Binder substitutions against a Flavobacterium GNAT family protein

The target is a GNAT family protein from Flavobacterium.

Target sequence: MCYPFLIIDKATNQVAGSTRYGYLNHASQKCEIGWTWYGKDFQRTGLNKACKYELLNFGFEKIQFNRIQFSADLENTRSQNAIEKLGAVKEGLFRNNYIDSEGKSKDDVYYSIILEEWENTKCEYFGEFV

Starting minibinder sequence: LNYEAKSSEEASLEDLDAGEEVIIESKGKKADRPGAPILYFLPEEEVKKEAKEKLGIDLDEIDF

Folding the sequences together gives this model.
């Protein structure tokens, strides 16, 4: 199951991108944050970090997920670095975990933040939003 | 955009599961900072439509 969000830049009231909760699993109380995209004018503006803060905070403190995960292609070092800057913990490499738009089997790297970490992660990595 | 969606402070996991419209936006002293977002539920096909209409981007061509 997924729950998509449209992202609006509050200052300009313009559509800025999208993101989602994916792989929403009630039995395990977990999801993945991803499928994130921003328009060119909204990249490198701090918007991504603010969006991730809001999704993590809502997910842990209101919805009370136990685990929120992130993934990126093994070859996508930019996305991996962005995930690490959120304070997410690298868990491992999943070989042949999906098929890309060209039909090629691809490897993913997985990261997560778990509920008991959130208060410390919030203070250490998201202090500007508290 | 003018939505009558449920505030994130009132939302539950059951609301997400039912596809209820939820809005997430900053509260407190950071709510008015540059780069503050509003996040609101929009079905996937509507997200694709907004991306194409507002920003000229075809999300079907993006590898996430």
């Amino acid at each position: 199951m997924c729950y998509p969000f449209l992202i609006i830049d509050k200052a300009t009231n313009q559509v800025a991108g999208s993101t989602r909760y994916g792989y929403l699993n009630h039995a395990s109380q977990k999801c993945e944050i991803g499928w994130t995209w921003y328009g060119k004018d909204f990249q490198r503006t701090g918007l991504n970090k603010a969006c991730k803060y809001e999704l993590l905070n809502f997910g842990f403190e209101k919805i009370q997920f136990n685990r929120i995960q992130f993934s990126a292609d093994l070859e996508n070092t930019r996305s991996q670095n962005a995930i690490e800057k959120l304070g997410a913990v690298k868990e491992g490499l999943f070989r042949n975990n999906y098929i890309d738009s060209e039909g090629k089997s691809k490897d993913d790297v997985y990261y997560s933040i778990i509920l008991e970490e959130w208060e410390n992660t919030k203070c250490e990595y998201f202090g500007e939003f508290v | 955009l003018n939505y009558e969606a449920k505030s994130s402070e009132e939302a539950s996991l059951e609301d997400l599961d039912a596809g209820e419209e939820v809005i997430i936006e900053s509260k407190g002293k950071k709510a008015d900072r540059p780069g503050a977002p509003i996040l609101y539920f929009l079905p996937e096909e509507e997200v694709k439509k907004e991306a194409k209409e507002k920003l000229g981007i075809d999300l079907d061509e993006i590898d996430f």

All structures here are computed rather than measured, so every effect on binding is a prediction.

Q: Round 1 changes binder Glu50 to Tyr and Ala51 to Met. Is this variant predicted to at least match the starting design?

A: Yes, it surpasses it and becomes the incumbent, the design on which further substitutions are made. In the binder's second helix, Tyr50 rests against target Leu6 as the glutamate did, while Met51 trades alanine's contact with target Trp37 for Leu6, Gly17 and Ser18. The longer nonpolar side chain may fill this surface better, though neither substitution is tested alone.

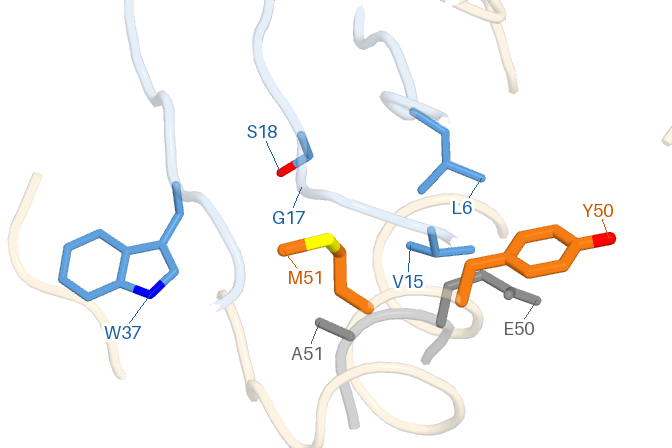
Binder Glu50 to Tyr and Ala51 to Met, with old side chains gray, new ones orange, and target Leu6, Val15, Gly17, Ser18 and Trp37 blue. Throughout, dashed lines are the polar contacts of just the one model drawn; the text goes by what most predictions agree on, which may be fewer bonds.

Q: In round 2, does changing binder Ser8 to Ala weaken predicted binding?

A: No, it strengthens it, and Ala8 is carried forward. This loop position touches target Phe58 before and after, and binder Leu13 gains contact with target Leu24. A methyl group plausibly suits the aromatic ring better than a hydroxyl does.

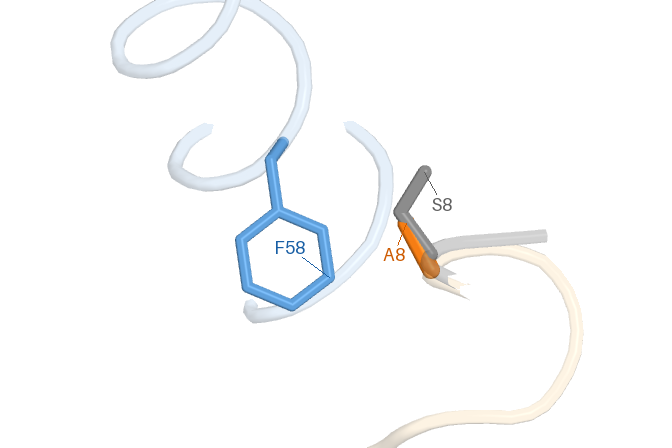
Binder Ser8 to Ala beside target Phe58.

Q: Round 3 changes binder Glu25 to Pro, Phe41 to Tyr and Leu55 to Pro. Does the variant gain or lose predicted affinity?

A: It loses a great deal, so the incumbent stays. Tyr41 keeps phenylalanine's contacts, but Pro25 gives up a salt bridge to target Lys10, and Pro55 loses leucine's packing against target Val15, Ala16 and Gly39. The prolines may also distort the first strand and second helix, where they sit.

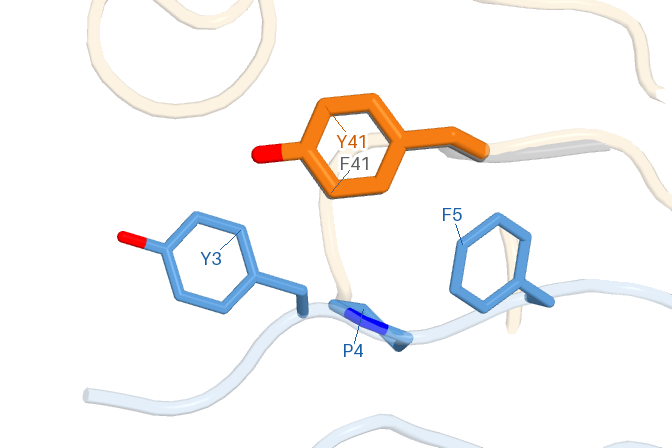
Binder Phe41 to Tyr with target Tyr3, Pro4 and Phe5.

Q: In round 4, does binder Phe64 to Ile enhance modelled affinity over the incumbent?

A: No, it diminishes it. The terminal phenylalanine lies against target Trp35 and Thr36, whereas isoleucine finds no lasting contact. The ring's reach and flat face probably matter here.

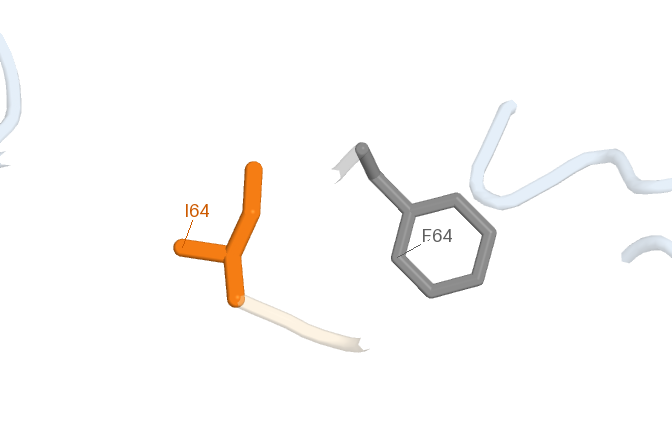
Binder Phe64 to Ile, with the old binder laid onto the new pose and no target residue near enough to draw.

Q: Round 5 changes binder Lys54 to Trp. Is this worth pursuing for binding?

A: No, it is predicted to bind worse. This second-helix position keeps its contact with target Val15 and adds Gln14, but binder Asp63 loses a hydrogen bond to target Ser101, and binder Leu59 replaces Ile57 against target Trp37. The bulky ring may shift the binder's tail.

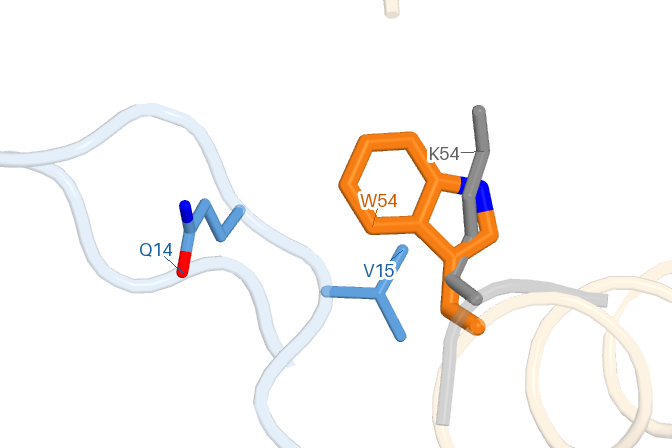
Binder Lys54 to Trp near target Gln14 and Val15.

Q: In round 6, are binder Leu13 to Asp and Phe64 to Leu together favourable or unfavourable for predicted binding?

A: Unfavourable. In the first helix, Leu13 touches target Leu24, His26 and Ile63, while aspartate retains only Ile63. Leu64 keeps target Trp35 and exchanges Thr36 for Trp37. A charge on a largely nonpolar patch is a likely cost, though the missing ring could contribute.

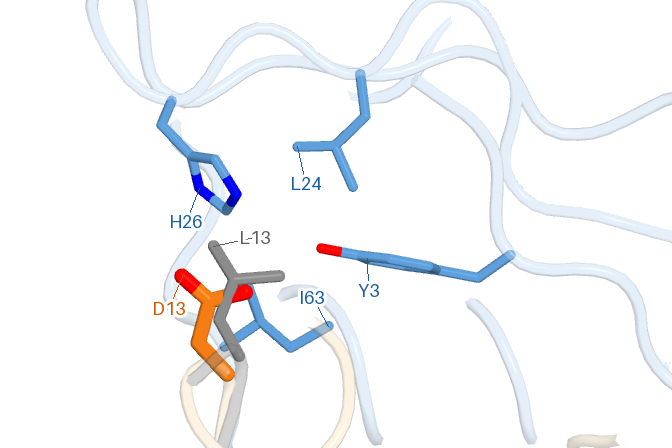
Binder Leu13 to Asp with target Tyr3, Leu24, His26 and Ile63.

Q: Round 7 changes binder Ala8 to Tyr. Is it expected to bind at least as well as the incumbent?

A: No, it falls far short. Tyrosine still meets target Phe58 and also reaches Lys62, but binder Leu13 loses target Leu24. Since alanine beats both serine and tyrosine, this loop site seems to suit a small nonpolar side chain.

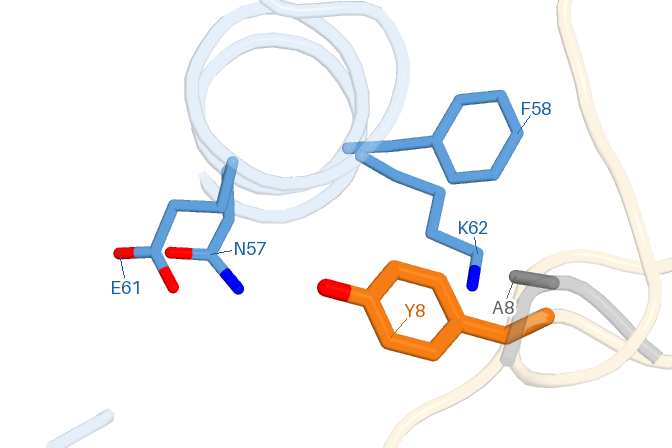
Binder Ala8 to Tyr among target Asn57, Phe58, Glu61 and Lys62.

Q: In round 8, do binder Ala36 to Tyr and Ile62 to Leu make a weaker binder?

A: Yes, it is predicted to be weaker. Both loop positions keep their partners: Tyr36 retains the backbone hydrogen bond to target Lys10 and adds Phe129, and Leu62 stays on target Trp37. Nearby, hydrogen bonds rearrange, with binder Ser26 leaving target Glu54 and binder Ala31 leaving target Lys10. Accommodating tyrosine may strain this loop, but its effect is not isolated.

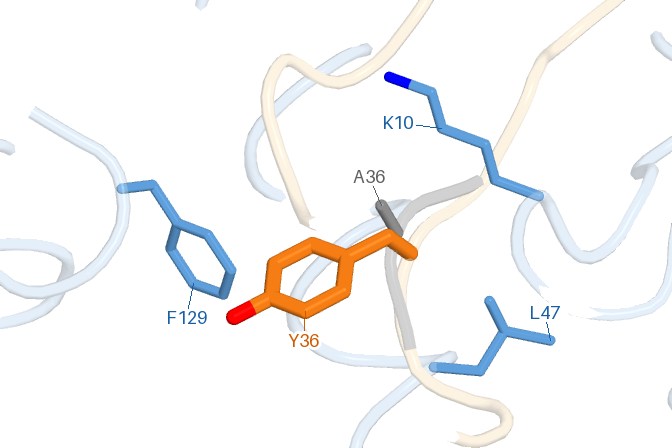
Binder Ala36 to Tyr with target Lys10, Leu47 and Phe129.

Q: Round 9 changes binder Ala11 to Arg and Tyr40 to His. Does computed affinity rise or fall?

A: It falls. Loop residue Ala11 sits against target Phe58, which arginine only grazes. In the second strand, His40 preserves the backbone hydrogen bond to target Leu6 but loses tyrosine's packing against target Ile8. Either loss of nonpolar contact could be responsible.

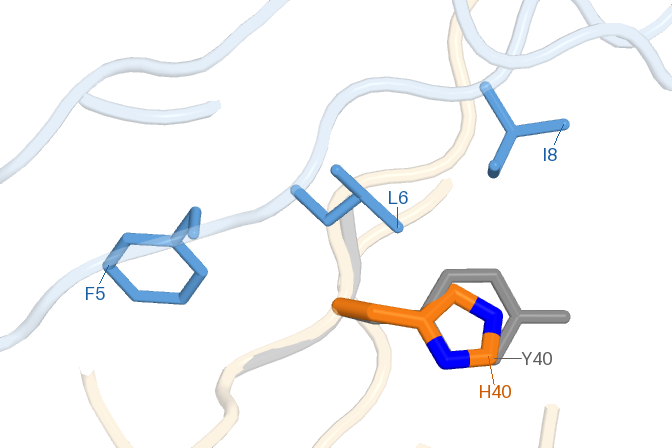
Binder Tyr40 to His beside target Phe5, Leu6 and Ile8.

Q: In round 10, does binder Leu16 to Trp enhance predicted affinity?

A: No, it greatly diminishes it. Leucine, in the first helix, touches target Tyr3, and tryptophan adds Phe5, Tyr21 and Phe58. However, binder Ala11 loses target Phe58, and binder Leu13 loses target Leu24 and Ile63. The large ring appears to wedge its neighbours away.

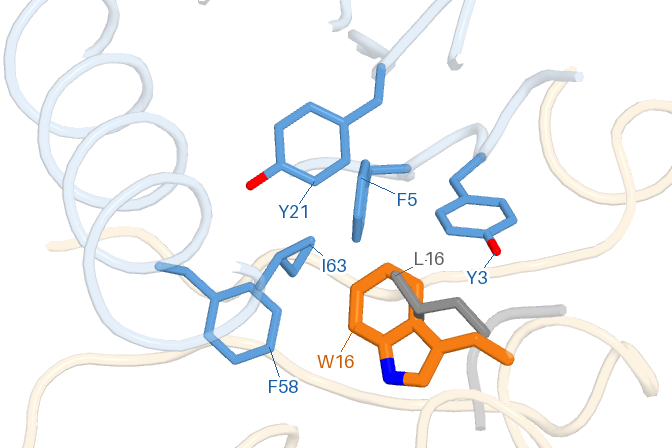
Binder Leu16 to Trp among target Tyr3, Phe5, Tyr21, Phe58 and Ile63.

Q: Round 11 changes binder Lys30 to Tyr, Pro37 to Ile and Leu39 to Ile. Is this variant worth pursuing?

A: Yes, it is predicted to bind better and becomes the incumbent. Loop residue Lys30 only brushes the target, whereas Tyr30 lies against target Ala50 and Phe129 and hydrogen-bonds to Glu54, replacing binder Ser26 in that role. In the second strand, Ile37 adds target Glu54 to proline's contacts with Leu47, Ala50 and Cys51. Ile39 keeps target Phe5, Cys51 and Leu55 but loses Ile7. Isoleucine's preference for strands may help, though the credit cannot be divided.

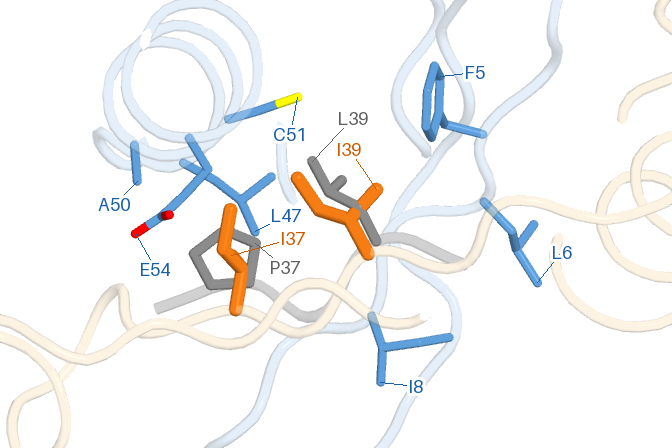
Binder Pro37 to Ile and Leu39 to Ile, with target residues including Phe5, Leu47, Ala50, Cys51 and Glu54.

Q: In round 12, are binder Tyr30 to Ser and Ile37 to Pro together favourable or unfavourable for binding?

A: Neither; the pair is predicted to be about neutral, and the incumbent stays. Ser30 keeps only target Phe129, and both positions lose target Glu54, which bonds to binder Ser26 again. Tyr30 and Ile37 thus seem dispensable together, so the preceding gain may owe more to Ile39 or to removing Lys30.

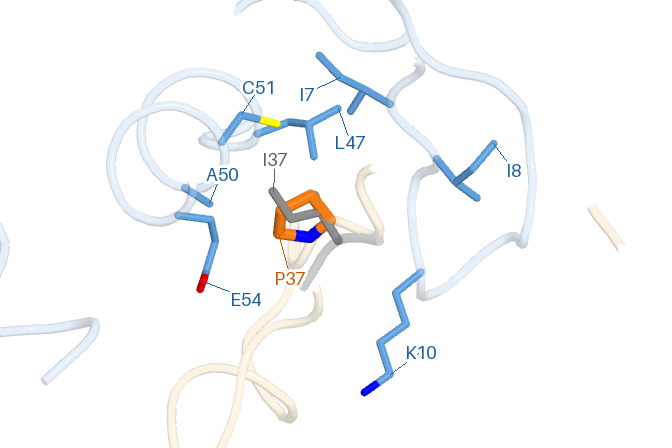
Binder Ile37 to Pro, with target residues including Leu47, Ala50, Cys51 and Glu54.

Q: Round 13 changes binder Val47 to Met. Does its predicted binding at least equal the incumbent's?

A: No, it falls far below. From the second helix, methionine keeps valine's contacts with target Pro4 and Leu6 and adds Ser18, while binder Arg33 loses its hydrogen bond to the backbone of target Glu128. Crowding is possible, but the contacts do not explain so large a drop.

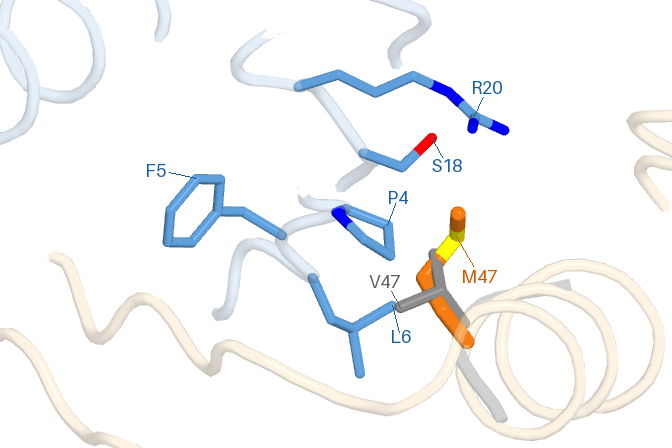
Binder Val47 to Met with target Pro4, Phe5, Leu6, Ser18 and Arg20.

Q: In round 14, do binder Leu13 to Ile, Tyr40 to Ala and Phe64 to Ser weaken modelled binding?

A: Yes, greatly. Ile13 exchanges target Leu24 for Tyr3, Ala40 keeps its backbone bond but loses target Ile8, and Ser64 lets go of target Trp35 and Thr36. Removing two aromatic rings is a plausible cause, consistent with earlier rounds at positions 40 and 64.

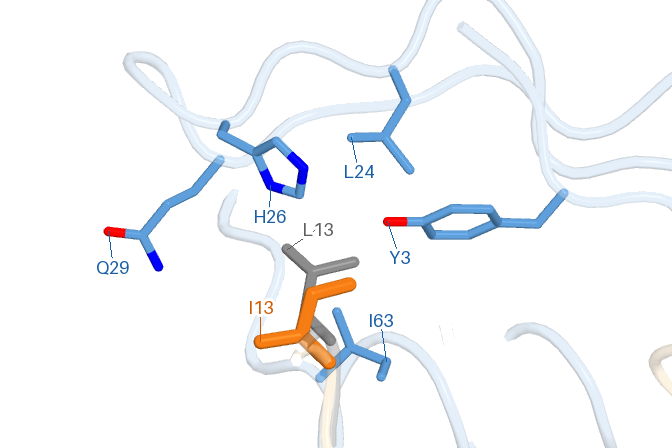
Binder Leu13 to Ile with target Tyr3, Leu24, His26, Gln29 and Ile63.

Q: Round 15 changes binder Glu25 to Asp, Leu42 to Gln and Leu59 to Phe. Is predicted affinity gained or lost?

A: It is lost, by a wide margin. In the incumbent, loop residue Leu42 rests on target Leu6, while Glu25 and Leu59 only skim the target. The variant cannot be placed reliably on the target, so there are no new contacts to explain the result.

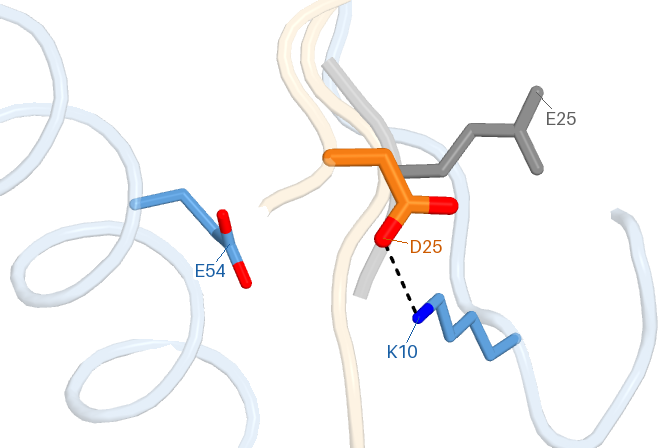
Binder Glu25 to Asp with target Lys10 and Glu54.

Q: In round 16, does binder Glu9 to Gln enhance expected affinity?

A: No, it sharply reduces it. This loop position keeps its backbone hydrogen bond to target Lys62, although binder Arg33 again loses its bond to target Glu128. Removing a negative charge near the lysine may matter, but the contacts leave the size of the loss unexplained.

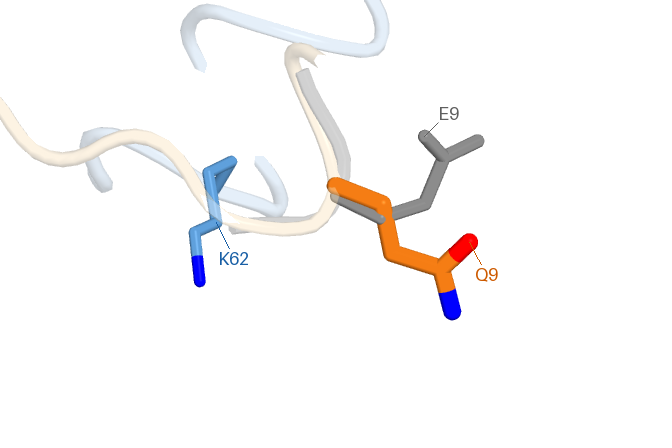
Binder Glu9 to Gln beside target Lys62.

The best design overall comes from round 11 and carries Ala8, Tyr30, Ile37, Ile39, Tyr50 and Met51. It is predicted to bind far better than the starting design, with a confidently modelled interface.

Final sequence: LNYEAKSAEEASLEDLDAGEEVIIESKGKYADRPGAIIIYFLPEEEVKKYMKEKLGIDLDEIDF

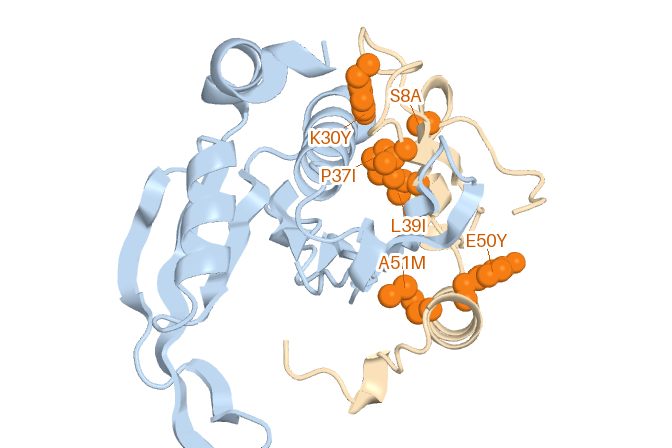
The whole final complex, with the target pale blue, the binder pale orange, and side chains that differ from the start as orange spheres.

The predictions favour a binder whose residues 36, 38 and 40 pair through the backbone with target Lys10, Ile8 and Leu6. Along that strand, the best design sets nonpolar Ile39 against target Phe5, Cys51 and Leu55, and aromatic Tyr40 against target Ile8. Binder positions 30 and 37 allow some variety.

Beside target Phe58, the predictions favour small side chains: alanine at binder position 8 and probably at 11. They also favour glutamate at 9, near target Lys62, and leucines at 13 and 16, facing target Leu24, Ile63 and Tyr3. Around target Leu6, they prefer compact binder Val47 with the Tyr50 and Met51 pair, and on target Trp35 and Thr36, the ring of binder Phe64.

The substitutions to avoid are those adding bulk at binder positions 8, 16, 47 or 54, each of which touches more of the target yet lowers predicted affinity. Prolines at binder positions 25 and 55 and a charge at 13 also look unwise, although they appear only alongside other substitutions.